# Mutations in a minibinder against a NarL/FixJ family response regulator

The target is a DNA-binding response regulator of the NarL/FixJ family from Microbacteriaceae.

Target sequence: MADHPIRVLVVDDDTMAANGLTMILSTATDLEVVGRCADGNEVAAAVAAHRPDVVLCDVRMPRMDGVAVVEALHGTGPRFLMMTAFDEDGRVLDAVTAGAAGFMLKDEDPHRILEAVRQVAAGDAAFSPRAAKQLAAWVQDSRGDDVRRDARAKMTQLTEREKAFALALVTGASDAELAQQFFVAETTVKSTLSGIRTKWGVRTRTELAVVVARSGA

Starting binder sequence: KMTIKELLEKTKKIYDVFSGDNPEEYKKYRKERGVDPDKSPEEKKKNKKFFKEILEFLEALKKKE

Co-folded model of the target and the binder:
Amino acid sequence: MADHPIRVLVVDDDTMAANGLTMILSTATDLEVVGRCADGNEVAAAVAAHRPDVVLCDVRMPRMDGVAVVEALHGTGPRFLMMTAFDEDGRVLDAVTAGAAGFMLKDEDPHRILEAVRQVAAGDAAFSPRAAKQLAAWVQDSRGDDVRRDARAKMTQLTEREKAFALALVTGASDAELAQQFFVAETTVKSTLSGIRTKWGVRTRTELAVVVARSGA
Amino acid sequence: KMTIKELLEKTKKIYDVFSGDNPEEYKKYRKERGVDPDKSPEEKKKNKKFFKEILEFLEALKKKE
């Protein structure tokens, strides 16, 4: 099986921020920065040219912001990890709704940034604790009658084991932790979560967690 | 491909520019590259903090070598 580094495209209109992210990424032998864009309107061409696995994308850019980039390019190959310099209330939800796989602050511990890129490349979600809190708060505020009823209906579609996995996922359990907790192989965890996503017509681990939270369970 | 030592040296130079040790050189650097000189004082502070974190990270990596 061929092993090659995770191909990363860095998108940030601040040259110094892009330099810093590139320096962090350069310390990891399993990652490779394959290109850099200074604005969102450049990203489509760069994705076509470089075929990255992960796009590390700033939220605010003057010509085309990061949410608009994700809306335009989600599902075309690369996964999107969003970065922001500071708290931007509401942008986490916009990014998740557009299809972003993760959302981080730029001043996170460099180890967390590296791990987030790896998680996103592997198909997992990567959210900083602050971003996760914003998502949780949004879910609690979305408890209207129709939203709750729809989410509860989706929960009734699950087997007892699927429901237990879904609930544990919301608390932040990893696949390995779920495998340990439920005495199954990690491959069983992955297939079970994939089955839930298929039943609910959602694409990401984060979207799955949102449905569970909306149900009030 | 840069070594950890080379990354440290480059990062220290960048951090000195952000820290205000040479503010005229920072403005010159950005002007020469066609980048806006400064977007805001808040943004400059955030970038300084970011590069401080990178320095600490690189120093920890160098120590493990």

All structures and outcomes described here are computed predictions, and none has been tested by experiment.

## R to Y at position 33

According to the prediction, R to Y at position 33 makes the binder better at holding the target. R33, in the binder's second helix, has no stable partner, whereas the tyrosine rests against target N19, probably offering it a broader, less mobile surface. Contacts also shift elsewhere: binder L7 gains target S26 and T27, for example, while binder K39 loses its salt bridge to target D13. This variant becomes the incumbent, the design on which further mutations are made.

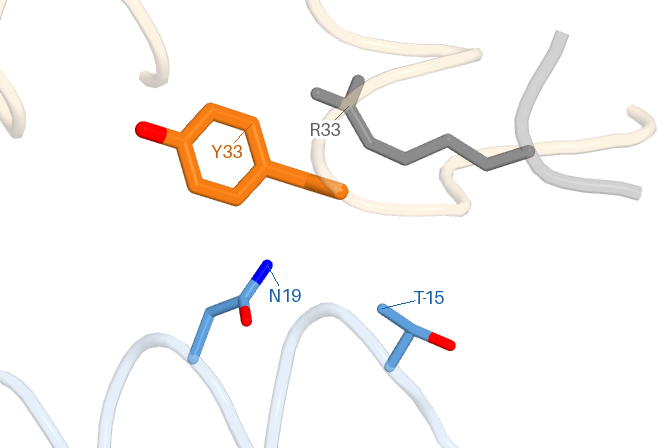
R to Y at position 33, with the old binder laid onto the new pose, the old side chain in gray, the new in orange, and target T15 and N19 in blue. Here and below, any dashes link polar atoms that lie close in one sampled model; the text follows the consensus of the predictions, so the two can differ.

## L to E at position 61

For L to E at position 61, the predicted verdict is an impaired binder. L61, in the binder's third helix, lies against target T27, and with glutamate the binder cannot be placed reliably. A carboxylate is probably a poor substitute for leucine beside the threonine's methyl group.

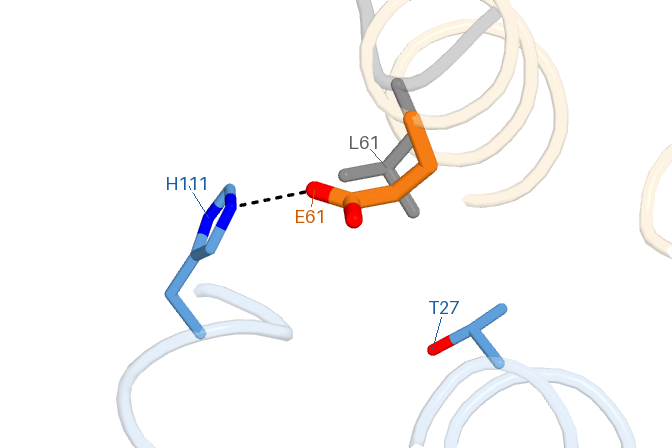
L to E at position 61, beside target T27 and H111.

## F to I at position 51

With F to I at position 51, affinity for the target is expected to decrease. From the binder's third helix, F51 covers target M16, N19, G20 and M23, while the variant has no dependable bound structure. Glycine leaves a shallow hollow on the target helix, which a flat ring plausibly fills better than a shorter, branched side chain.

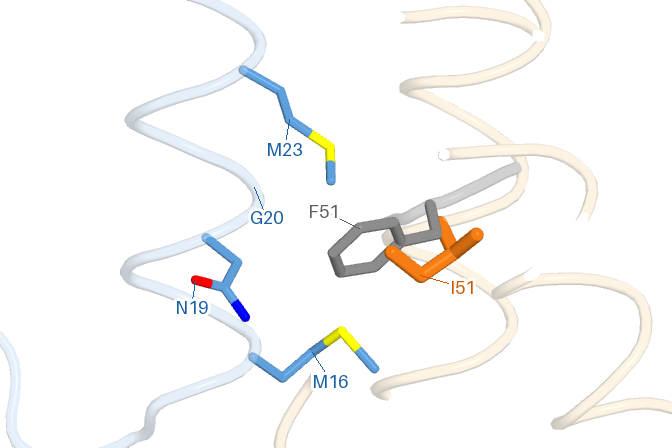
F to I at position 51, with target M16, N19, G20 and M23.

## F to N at position 57

F to N at position 57 gives a far worse binder in the model. F57, also in the binder's third helix, meets target T27, P110 and H111, bridging segments that are distant in sequence. The variant's placement is uncertain, but a small amide presumably cannot span this site as the ring does.

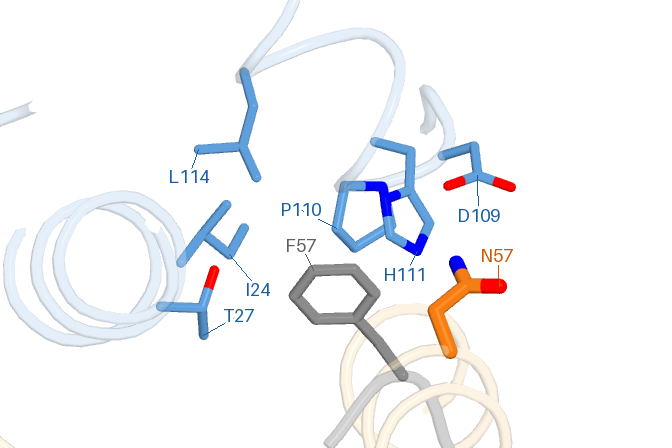
F to N at position 57, among target I24, T27, P110, H111 and L114.

## L to H at position 7

In brief, the prediction for L to H at position 7 is far worse. L7, in the binder's first helix, sits against target M23, S26 and T27, and no trustworthy complex emerges with histidine. The polar imidazole may fit poorly where leucine covers the methionine side chain and the threonine methyl group.

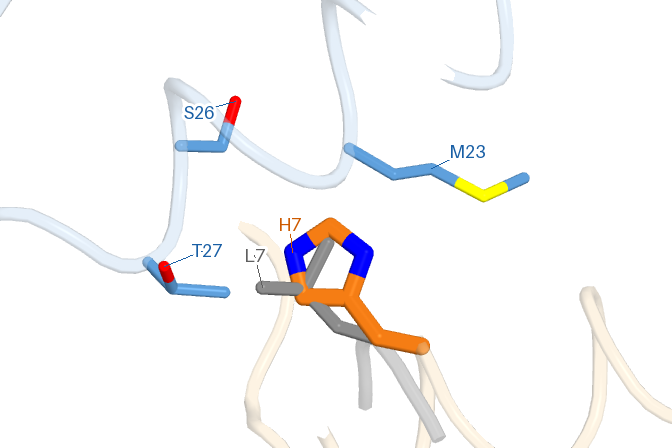
L to H at position 7, with target M23, S26 and T27.

## F to H at position 50

The model estimates that F to H at position 50 diminishes binding. F50, in the binder's third helix, presses against target G20, L21 and I24. Histidine only grazes target G20 and K106, and the neighbouring binder F51 loses target N19. A ring alone appears insufficient, since this nonpolar patch seems to need the size and hydrophobicity of phenylalanine.

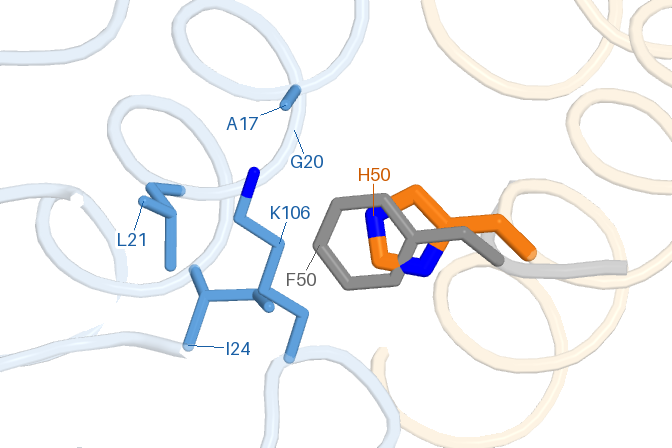
F to H at position 50, with target A17, G20, L21, I24 and K106.

## N to Y at position 47

According to the prediction, N to Y at position 47 leaves the binder about as good at holding the target. N47, in the binder's third helix, brushes target D14, M16 and A17. Tyrosine engages these more fully, hydrogen bonds to D14 and reaches target F86. However, binder L7, Y33 and F50 lose target T27, N19 and I24, respectively, which may cancel the gain. The mutation is not retained.

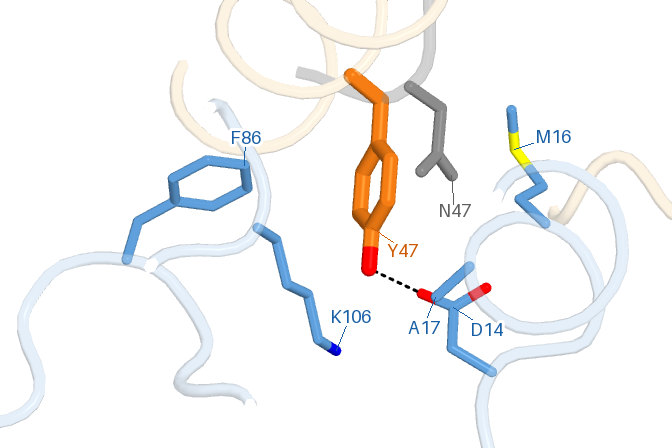
N to Y at position 47, with target D14, M16, A17, F86 and K106.

## G to T at position 34

The computed verdict on G to T at position 34 is a roughly equivalent binder. This glycine, in a binder loop, skims target T15, and threonine adds only glancing contact with target M16 and N19. Binder I14 gains target M16 as binder L7 loses target T27. The position seems too peripheral for this change to matter, and the incumbent keeps glycine.

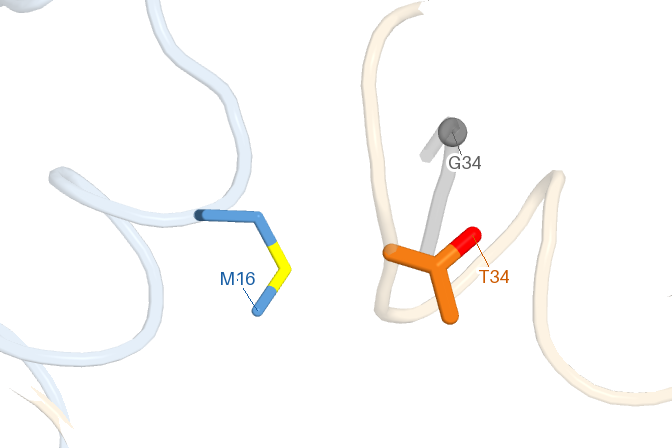
G to T at position 34 near target M16, with the old binder laid onto the new pose.

## L to M at position 61

If L is changed to M at position 61, affinity is predicted to fall. The binder's leucine contacts target T27, but the methionine variant yields no reliable arrangement for comparison. Because methionine is also nonpolar, the result suggests that leucine's compact, branched shape matters along with its hydrophobicity.

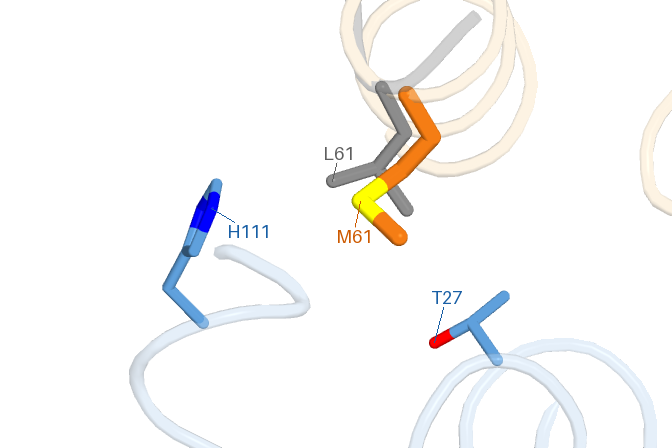
L to M at position 61, beside target T27 and H111.

## K to Y at position 10

K to Y at position 10 yields a worse binder, as modelled. Both side chains reach from the binder's first helix to target M23, so the local contact does not explain the loss. Nearby, binder L7 releases target S26 and T27, and binder I14 moves from target M23 to M16. The bulky ring may disturb how this helix is seated.

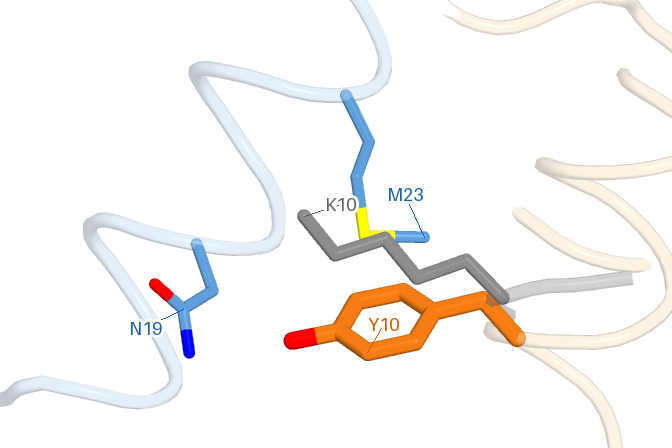
K to Y at position 10, with target N19 and M23.

## F to L at position 57

Put shortly, the computed outcome of F to L at position 57 is far worse. The binder's phenylalanine spans target T27, P110 and H111, whereas the leucine variant finds no well-defined position on the target. Leucine preserves nonpolar character, so what is missing is probably the reach and flat face of the ring.

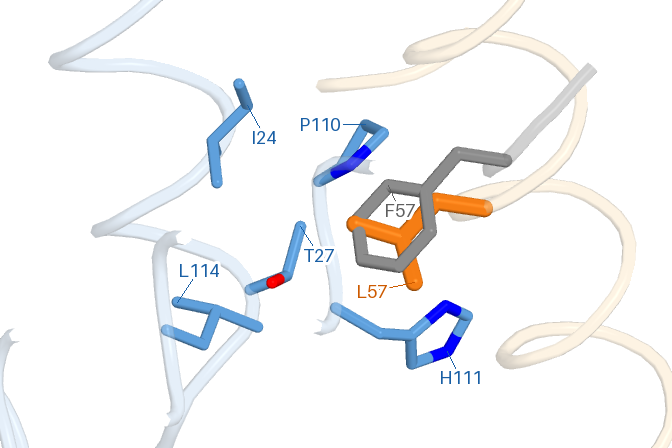
F to L at position 57, among target I24, T27, P110, H111 and L114.

## A to E at position 60

By the model's estimate, A to E at position 60 boosts binding. A60, in the binder's third helix, makes no lasting contact, but the longer glutamate hydrogen bonds to target H111. A carboxylate is a good acceptor for an imidazole NH, and this bond plausibly outweighs the contacts lost between binder L7 and target S26 and T27, and between binder Y33 and target N19. The variant, carrying Y33 and E60, becomes the incumbent.

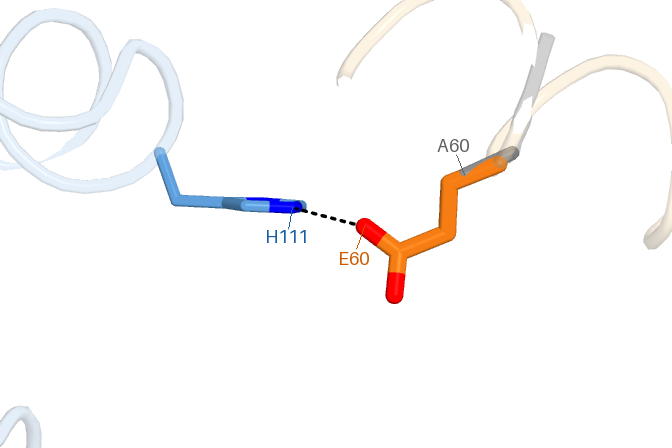
A to E at position 60, beside target H111.

## F to L at position 51

The prediction is that F to L at position 51 makes the binder worse at holding the target. The binder's F51 lies across target M16, N19, G20 and M23, of which leucine retains only M16. As with isoleucine, an aliphatic side chain appears unable to cover the stretch of helix that the ring does.

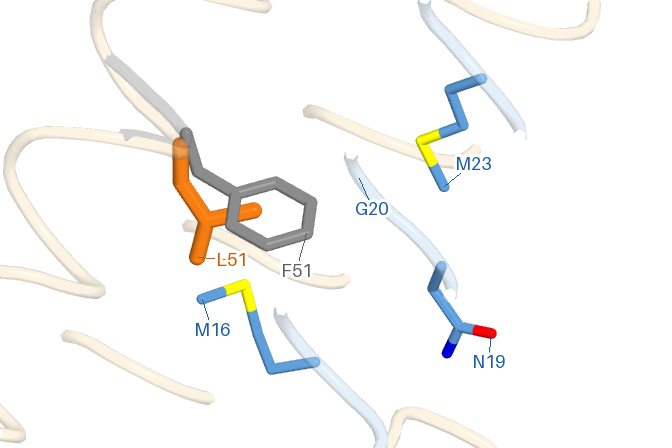
F to L at position 51, with target M16, N19, G20 and M23.

## F to I at position 57

For F to I at position 57, the modelled verdict is a severely impaired binder. In the incumbent, F57 nestles among target I24, T27, P110 and H111, and with isoleucine the complex is poorly determined. Taken with asparagine and leucine, this points to a need for a large aromatic side chain.

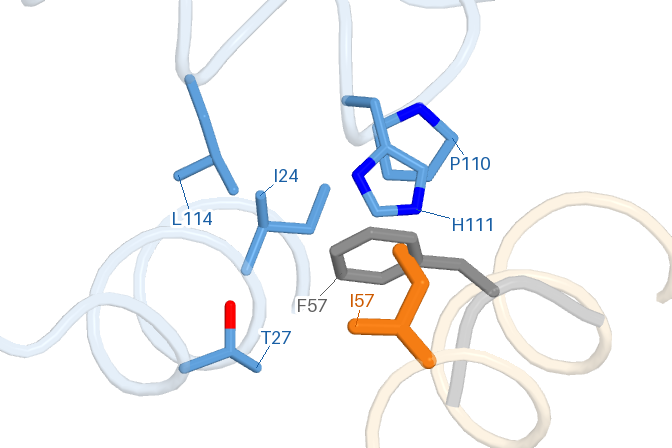
F to I at position 57, among target I24, T27, P110, H111 and L114.

## L to S at position 61

With L to S at position 61, affinity is expected to drop sharply. Binder L61 leans on target T27, and the serine variant cannot be positioned with confidence. Serine offers less nonpolar surface than either glutamate or methionine, which may be why it costs more.

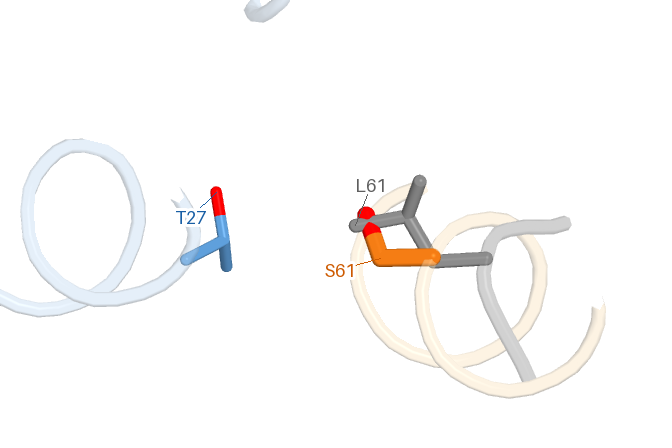
L to S at position 61, beside target T27.

## N to P at position 47

N to P at position 47 produces a much worse binder in the prediction. In the current incumbent, N47 hydrogen bonds to target D14, while the proline variant has no credible bound arrangement. Unlike asparagine or tyrosine, proline cannot donate that bond, and it may also distort the binder's third helix.

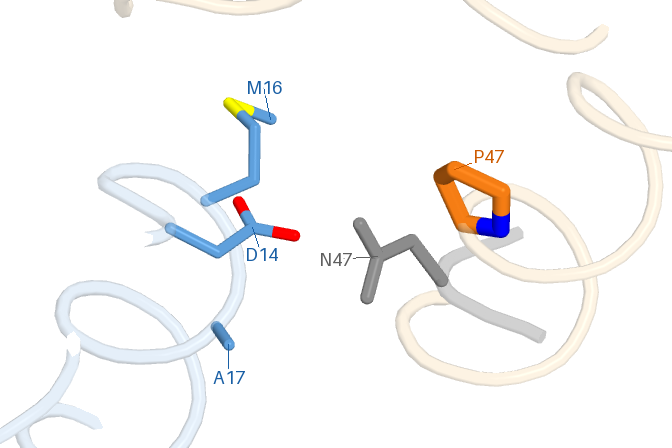
N to P at position 47, with target D14, M16 and A17.

## K to R at position 49

In a word, the predicted effect of K to R at position 49 is neutral. Either residue forms a salt bridge from the binder's third helix to target D107. The positive charge seems to serve equally well in both forms, and the incumbent keeps lysine.

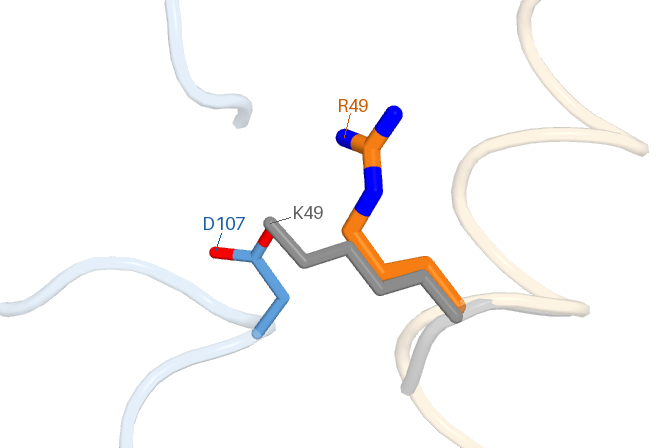
K to R at position 49, beside target D107.

## Y to F at position 29

The model estimates that Y to F at position 29 greatly strengthens binding. In the incumbent's second helix, Y29 has no persistent target contact, whereas phenylalanine settles against target M16. Removing the hydroxyl probably makes the ring easier to bury beside methionine.

The surroundings adjust as well: binder Y33 meets target M16, binder V35 meets target T15, and binder K46 forms a salt bridge with target D14. Binder N47 gives up its hydrogen bond to that aspartate, and binder F50 loses target I24. The mutation is retained.

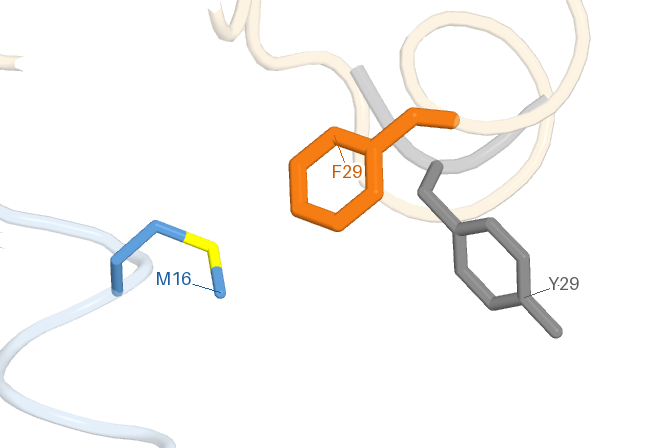
Y to F at position 29, beside target M16.

## The final design and the target's preferences

The best design overall combines R to Y at position 33, A to E at position 60 and Y to F at position 29. It is predicted to bind far better than the starting design, and its interface is modelled with confidence.

Final binder sequence: KMTIKELLEKTKKIYDVFSGDNPEEYKKFRKEYGVDPDKSPEEKKKNKKFFKEILEFLEELKKKE

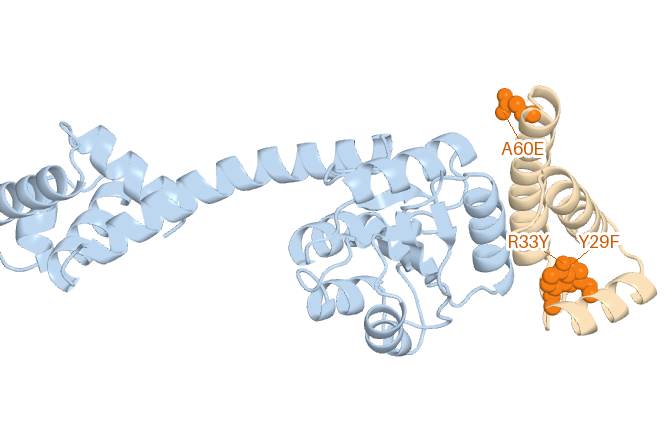
The whole final complex, with the target in pale blue, the binder in pale orange and the side chains that differ from the start as orange spheres.

The predictions favor a nonpolar face laid along the target helix that runs through M16, G20, M23, I24 and T27. Phenylalanine is preferred at binder positions 50 and 51, around target G20, and especially at 57, which also reaches target P110 and H111. Leucine is preferred at binder positions 7 and 61, beside target M23 and T27, respectively. Target M16 is well served by a cluster of binder I14, F18, F29, Y33 and V35, with phenylalanine much better than tyrosine at 29.

Around this core, the predictions favor complementary polar groups: glutamate at binder position 60 for target H111, and either lysine or arginine at 49 for target D107. They disfavor smaller or more polar replacements for the core phenylalanines, histidine at 7, tyrosine at 10, proline at 47, and glutamate, serine or even methionine at 61. Added contact, as with tyrosine at 47, need not improve predicted binding when other contacts are lost in exchange.